Changing a nanobody against a BolA family regulator

The target is a bacterial BolA family transcriptional regulator.

Target sequence: MSVTDTLTQKLREAFTPESLDVIDESNLHEGHAGHSGRSETHFRVHIVSPAFAGKSRIERHRMVNDLLAAELKGGVHALAIKAKAPGEA

Starting nanobody, numbered sequentially along the chain: EVQLVESGGGLVQPGGSLTLSCAASGFTVSTSNMAWYRQAPGKKRELVAFIAYTGMINYMDSVKGRFTISRDNAKNSVYLQMNSLRAEDTAVYYCAAYDIRKYGWSWGQGTLVTVSS

Co-folded model of the target and the binder:
């Protein structure tokens, strides 16, 4: 199972989102220090979930990072998160 | 097949209370993430309250302290207790459940709540 599939499955199960985009952006970072040319190292996550209602941006970020801690300790070098509750701009 | 049937809507005066009920079939409420949404005329459907299978609860800010979501696992049902109702709470209220098999939310048909003097 790919890292993209693993992230997507974890986010779906934990946060039951209305919408979810998990985008591998590793190609945008080729040639950077510490980048080995490997895929699936840099991700963008856009998630809209009722689980975030009433939560601060810092708390939402913590919730996502805690969920994905194993992947962040592994091959995922960077994770850009946009986490919203339903109805937010 | 997931089915959600809302009841308990009606006409109530400002400051009044109503309890909405949602009877679920085709899945188990206690292991599901559940929510109440509402849609006022001419507006987008908006989240009102959320209860995770873990027991975590969230509310939209405008209903905090006035509305309470709860579940009764023995009756396979979810409730919304609405107190201190205001005219702006007038809407069709929908019970919703997350269906992991579809990776999406399912809704009932809705129950109308009208808050008017």
């Amino acid at each position: 199972m790919s890292v993209t599939d693993t992230l997507t499955q974890k986010l779906r199960e934990a946060f039951t989102p209305e919408s979810l985009d998990v985008i591998d952006e590793s190609n945008l970072h080729e040639g950077h220090a510490g980048h080995s040319g490997r895929s699936e190292t840099h991700f963008r996550v856009h998630i809209v979930s009722p689980a975030f209602a009433g939560k601060s941006r810092i708390e939402r970020h913590r919730m996502v990072n805690d969920l994905l801690a194993a992947e962040l300790k592994g091959g995922v070098h960077a994770l850009a998160i946009k986490a919203k509750a339903p109805g937010e701009a | 097949e997931v089915q959600l049937v809302e009841s308990g809507g009606g006409l109530v005066q400002p400051g009044g209370s109503l309890t909405l009920s949602c009877a679920a079939s085709g899945f188990t409420v206690s292991t599901s993430n559940m929510a109440w949404y509402r849609q006022a005329p001419g507006k987008k459907r908006e989240l009102v309250a959320f209860i995770a299978y873990t027991g975590m609860i969230n509310y939209m800010d405008s209903v905090k302290g006035r509305f309470t979501i709860s579940r009764d696992n023995a009756k396979n049902s979810v409730y919304l207790q609405m107190n201190s109702l205001r005219a702006e709470d007038t809407a069709v209220y929908y019970c919703a459940a997350y269906d992991i098999r579809k990776y999406g939310w399912s809704w009932g048909q809705g129950t109308l709540v009208t808050v008017s003097s």

All structures and binding changes here are a model's predictions for each variant, not measurements.

1. What happens on changing the nanobody's phenylalanine 50 to tyrosine and tyrosine 103 to phenylalanine? Phe50, in the CDR2 loop, rests against target Pro50 and Ala51, while Tyr103, in CDR3, lies against target Arg12. Result: the variant is expected to be a weaker binder than the start. It has no reliable placement on the target. An added hydroxyl may suit the nonpolar Pro50 patch poorly, but either change could be responsible.

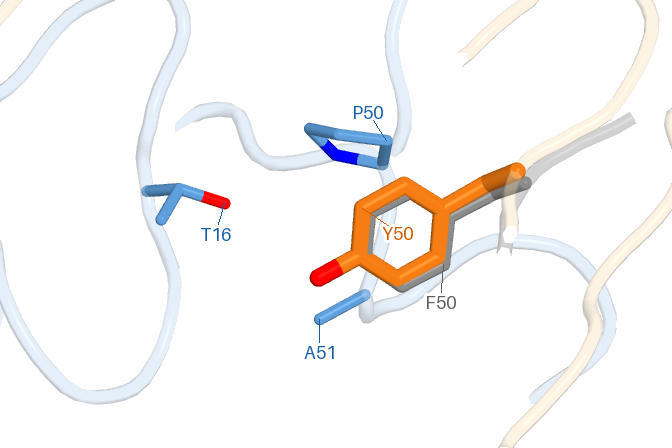
Phenylalanine 50 to tyrosine, with the old side chain gray, the new one orange, and target Thr16, Pro50 and Ala51 blue. Here and below, any dashes link polar atoms that lie close in one sampled model; the text goes by what most predictions agree on, which may be fewer bonds.

2. What if phenylalanine 50 to tyrosine comes with tyrosine 98 to tryptophan? Tyr98, in CDR3, touches target Thr16. Result: a much weaker binder is expected. No clear binding position emerges. Both side chains grow, so crowding is plausible.

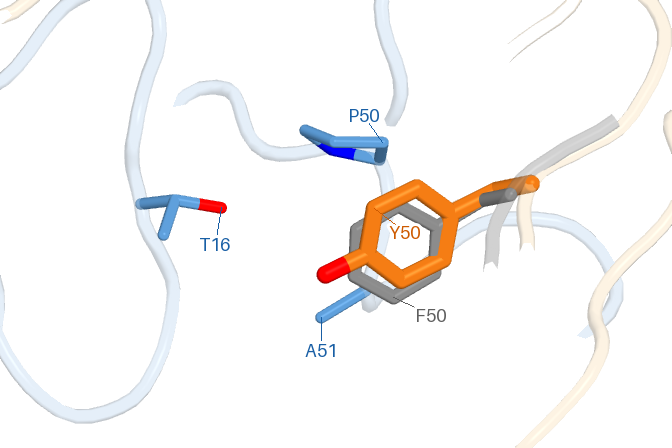
Phenylalanine 50 to tyrosine, beside target Thr16, Pro50 and Ala51.

3. How about tyrosine 98 to lysine with tyrosine 103 to tryptophan? The original rings meet target Thr16 and Arg12, respectively. Result: this pair is expected to make a far weaker binder. Its placement is too uncertain for contacts to explain why.

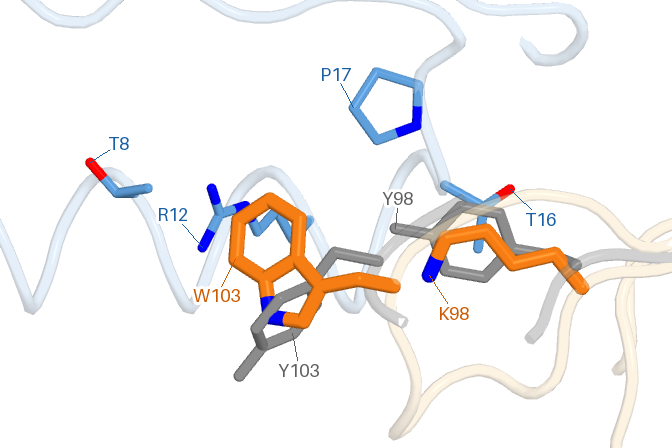
Tyrosine 98 to lysine and tyrosine 103 to tryptophan, overlaid on the earlier pose near target Arg12 and Thr16.

4. What does tyrosine 98 to glutamine do alone? A flexible amide replaces the ring against target Thr16. Result: the nanobody is expected to be a much weaker binder. It finds no convincing fit, perhaps because a long polar side chain is costly to bury here.

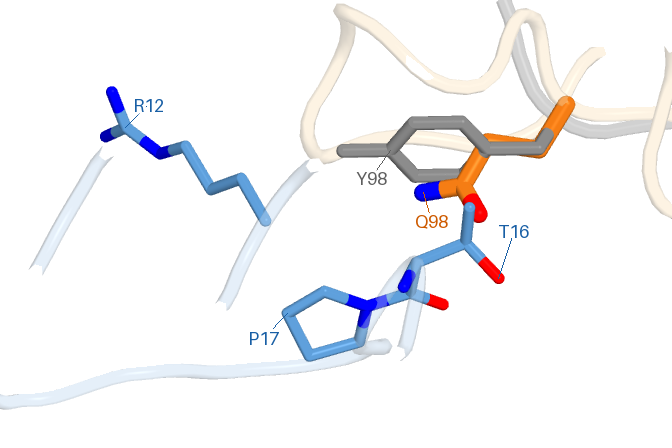
Tyrosine 98 to glutamine, overlaid on the earlier pose near target Arg12, Thr16 and Pro17.

5. What follows from asparagine 58 to aspartate plus tyrosine 103 to phenylalanine? Asn58, in CDR2, hydrogen-bonds to the target backbone at Pro50 and Ala51 and touches Ala53, while Tyr103 meets target Arg12. Result: a far weaker binder is expected, with no dependable pose. Aspartate cannot donate hydrogen bonds to backbone carbonyls, which may matter, though its effect is not isolated.

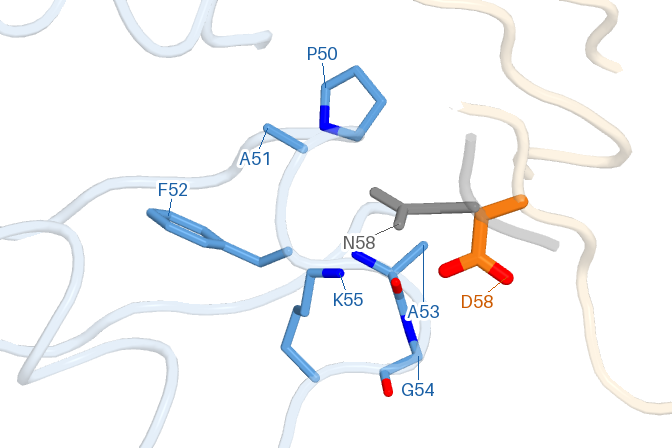
Asparagine 58 to aspartate, beside target Pro50 through Lys55.

6. How do asparagine 33 to glutamine and methionine 56 to tyrosine fare? Asn33, in CDR1, hydrogen-bonds to target Thr16, and Met56, in CDR2, leans on target Ala51. Result: the variant is expected to be a weaker binder. Its position is unresolved, leaving the cause open.

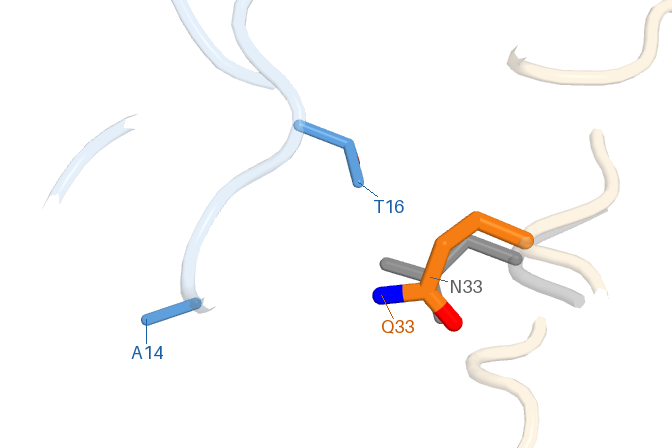
Asparagine 33 to glutamine, near target Ala14 and Thr16.

7. And asparagine 33 to glutamine by itself? This keeps the amide that bonds to target Thr16 but adds a carbon beneath it. Result: a weaker binder is again expected, without a trustworthy pose. The extra reach probably misplaces the amide, and the setback does not require Tyr56.

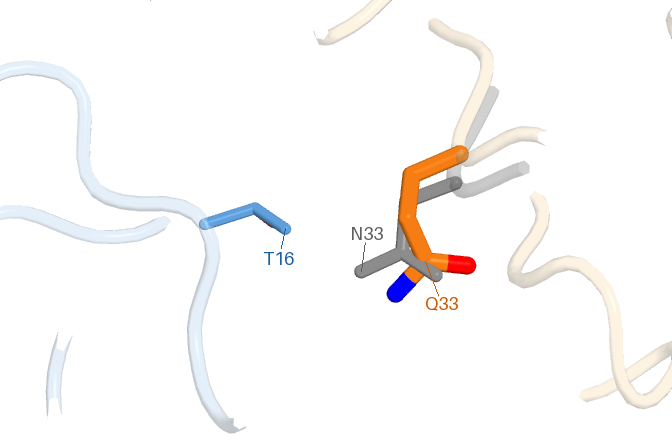
Asparagine 33 to glutamine, next to target Thr16.

8. What about tyrosine 98 to tryptophan with tyrosine 103 to arginine? These replace the rings on target Thr16 and Arg12. Result: the pair is expected to give a much weaker binder. No firm placement emerges. Step 2 also contains Trp98, making bulk there a suspect.

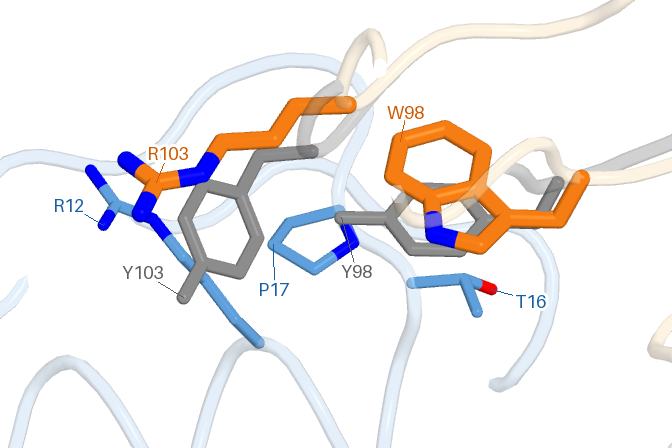
Tyrosine 98 to tryptophan and tyrosine 103 to arginine, near target Arg12, Thr16 and Pro17.

9. What does asparagine 58 to serine do? A short hydroxyl side chain replaces the amide bonded to the backbone of target Pro50 and Ala51. Result: this is expected to be a much stronger binder, and it becomes the current lead. Ser58 bonds to the target's Ala51 backbone and nestles against Ala51 and Ala53. The nanobody's Ile57 backbone now bonds to target Lys55, and Met56 reaches target Met63. Asn33 switches its hydrogen bond from target Thr16 to the Glu13 backbone, while nanobody Trp105 loses its bond to the Thr16 backbone. The smaller serine probably lets CDR2 settle closer to the target.

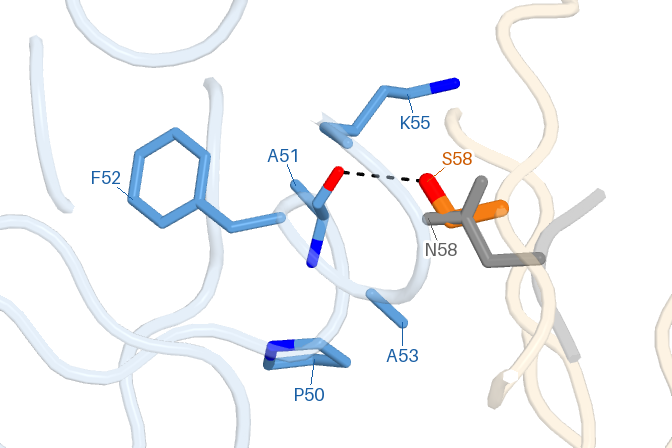
Asparagine 58 to serine, beside target Pro50, Ala51, Ala53 and Lys55.

10. What comes of serine 58 to isoleucine? A branched hydrocarbon replaces the hydroxyl bonded to target Ala51. Result: a far weaker binder than the current lead is expected. Ile58 still touches target Ala51 and Ala53, but the hydrogen bond disappears, the nanobody shifts, and its Phe50 and Met56 lose contact with Ala51. Nonpolar contact alone seems insufficient here.

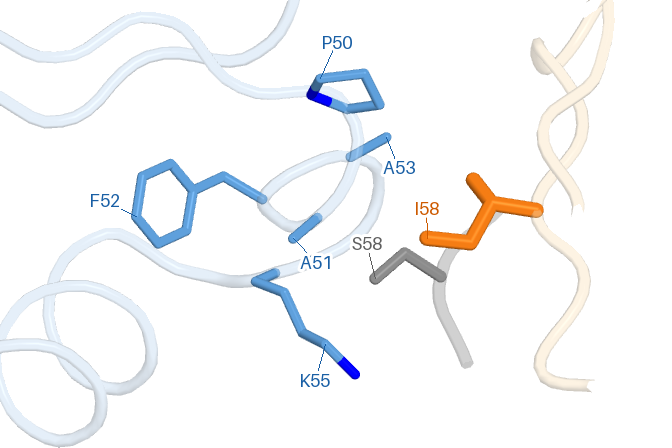
Serine 58 to isoleucine, beside target Pro50, Ala51 and Ala53.

11. How does phenylalanine 50 to arginine combine with tyrosine 98 to histidine? Phe50 covers target Pro50 and Ala51, and Tyr98 meets target Thr16. Result: the variant is expected to be a much weaker binder, and it cannot be placed reliably. A charge on that nonpolar patch is a likely problem, though histidine may contribute.

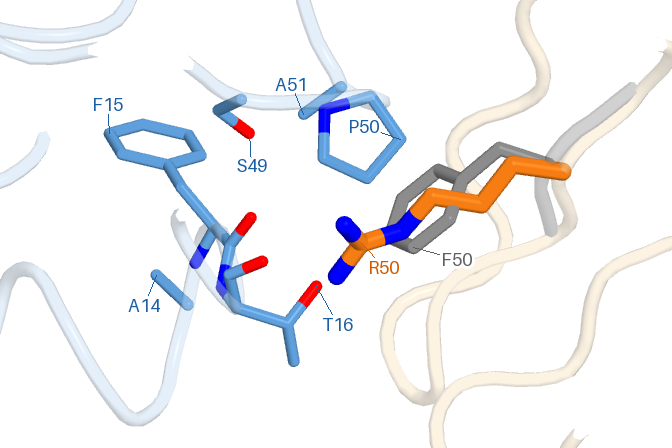
Phenylalanine 50 to arginine, overlaid on the earlier pose near target Thr16, Pro50 and Ala51.

12. What happens with methionine 56 to valine and tyrosine 98 to alanine? Met56 touches target Ala51 and Met63, and Tyr98 touches target Thr16. Result: a stronger binder is expected, and both changes join Ser58 in the current lead. Val56 only grazes target Lys55 and Met63, while Ala98 still meets target Thr16. That threonine regains its hydrogen bond from nanobody Asn33 and gains contact with Trp105. Trimming bulk may help neighbors fit, though neither change can be credited alone.

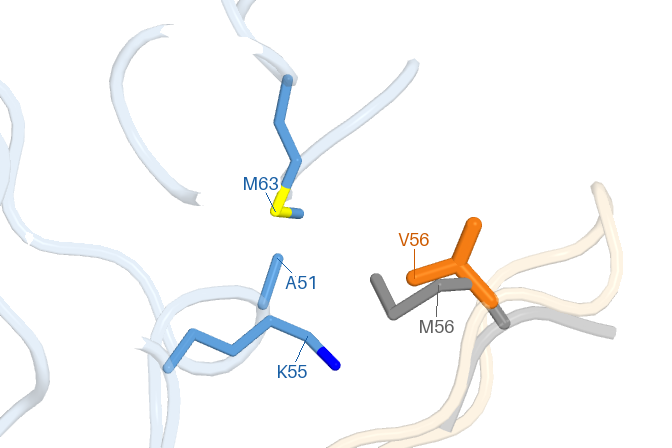
Methionine 56 to valine, near target Ala51, Lys55 and Met63.

13. What does changing serine 58 to asparagine do in this setting? Ser58 now bonds to the target backbone at Pro50 and touches Ala51 and Ala53. Result: the reversal is expected to give a far weaker binder, with no settled pose. As step 9 suggests, the space seems to suit a shorter side chain.

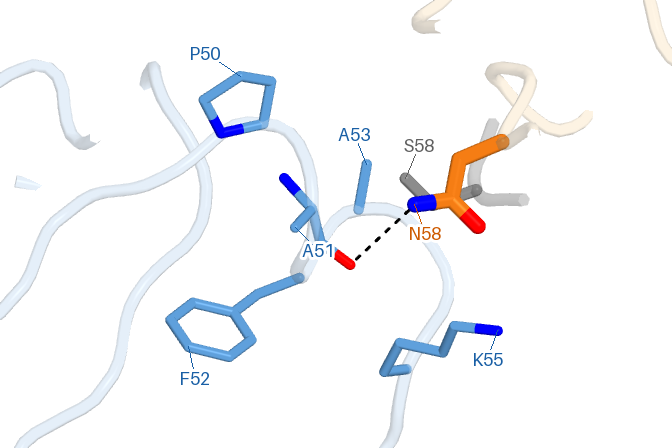
Serine 58 to asparagine, beside target Pro50, Ala51 and Ala53.

14. What if serine 58 to asparagine comes with isoleucine 100 to threonine? Ser58 bonds to target Pro50, and Ile100, in CDR3, rests on target Glu13. Result: a much weaker binder is expected, its placement uncertain. Asn58 alone causes a large drop, so this says little about threonine.

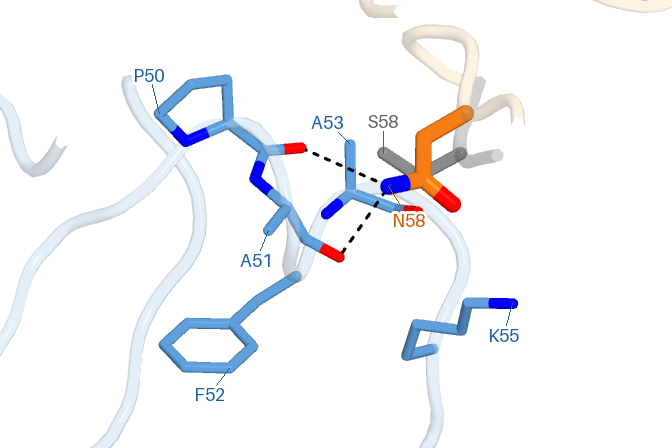
Serine 58 to asparagine, near target Pro50, Ala51, Ala53 and Lys55.

15. How about serine 58 to tryptophan with tyrosine 59 to leucine? Ser58 bonds to target Pro50, and Tyr59 shares a backbone-to-backbone hydrogen bond with target Gly54. Result: this is expected to be a far weaker binder. The nanobody sits differently, with Trp58 against target Glu18 and Pro86 and Leu59 making no lasting contact. The large ring probably cannot fit where serine sits.

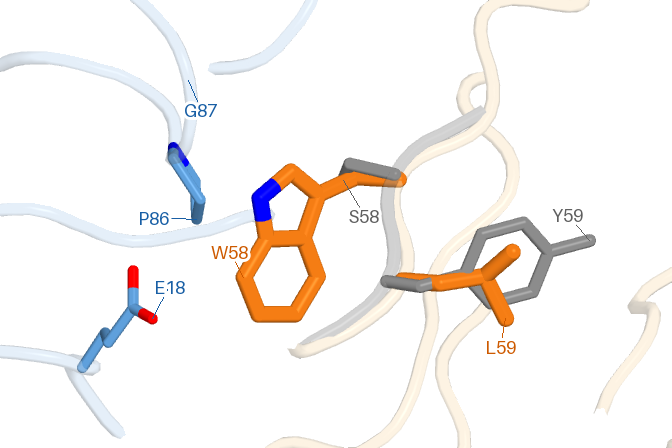
Serine 58 to tryptophan and tyrosine 59 to leucine near target Glu18 and Pro86, with the earlier nanobody overlaid on the new pose.

16. What follows from alanine 98 to glycine and tyrosine 103 to arginine? Ala98 touches target Thr16, while Tyr103 lies against target Arg12 and hydrogen-bonds to it. Result: the variant is expected to be a stronger binder and becomes the current lead. Gly98 just brushes Thr16, and nanobody Asn33 gains a bond to the target's Ala14 backbone. Arg103 lies against Arg12 despite their shared positive charge, so that contact does not readily explain the gain. Arg103 also appears in step 8, suggesting that room at position 98 matters, although the two backgrounds differ.

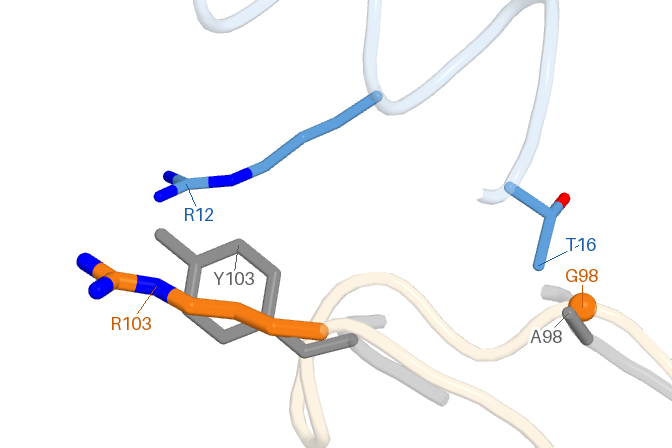
Alanine 98 to glycine and tyrosine 103 to arginine, near target Arg12 and Thr16.

17. What do serine 58 to tryptophan and tryptophan 105 to arginine do together? Ser58 here bonds to the target's Ala51 backbone, and Trp105, in CDR3, rests on target Thr16. Result: a much weaker binder is expected, with no credible pose. Crowding at 58 would agree with step 15, but losing the ring at 105 may also hurt.

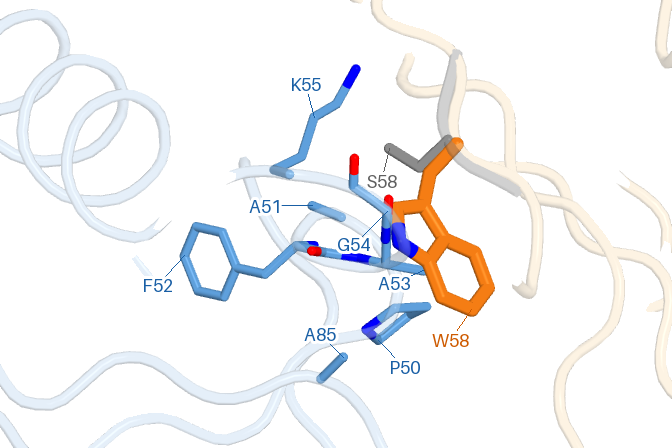
Serine 58 to tryptophan, overlaid on the earlier pose near target Pro50 through Lys55.

The best design comes from step 16. It carries Val56, Ser58, Gly98 and Arg103, has a confidently predicted interface, and is expected to be a much stronger binder than the start.

Final sequence: EVQLVESGGGLVQPGGSLTLSCAASGFTVSTSNMAWYRQAPGKKRELVAFIAYTGVISYMDSVKGRFTISRDNAKNSVYLQMNSLRAEDTAVYYCAAGDIRKRGWSWGQGTLVTVSS

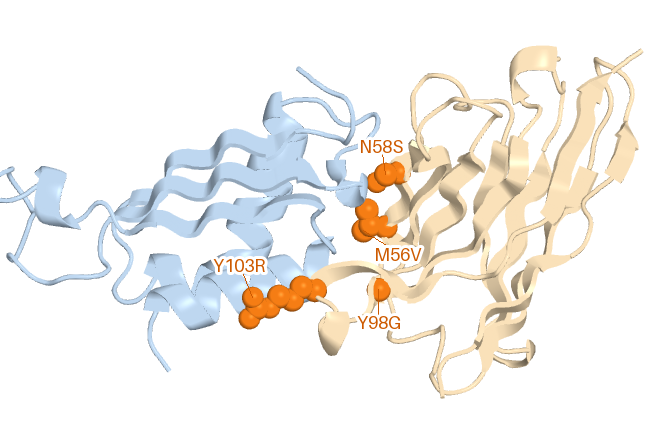
The final complex, with the target pale blue, the nanobody pale orange, and side chains that differ from the start as orange spheres.

What does this target want from a binder? Most clearly, the predictions favor a small hydrogen-bond donor at nanobody position 58, where serine meets the target backbone around Ala51. Asparagine and isoleucine fare much worse there, as do pairs containing aspartate or tryptophan. Nonpolar contacts surround this site: Phe50 on target Pro50 and Ala51, Leu47 on target Pro50 and Pro86, and Met60 on target Ala53. The Ile57 backbone adds a bond to target Lys55.

Along target Arg12 to Thr16, the predictions favor the short amide of nanobody Asn33, with Ile100 and Trp105 providing packing. The leading designs also have valine at 56 and alanine or glycine at 98, and tolerate tyrosine or arginine at 103, though these preferences rest on paired changes. The predictions argue against glutamine at 33 or 98 and, less directly, against other large replacements at 98 or added polarity at 50.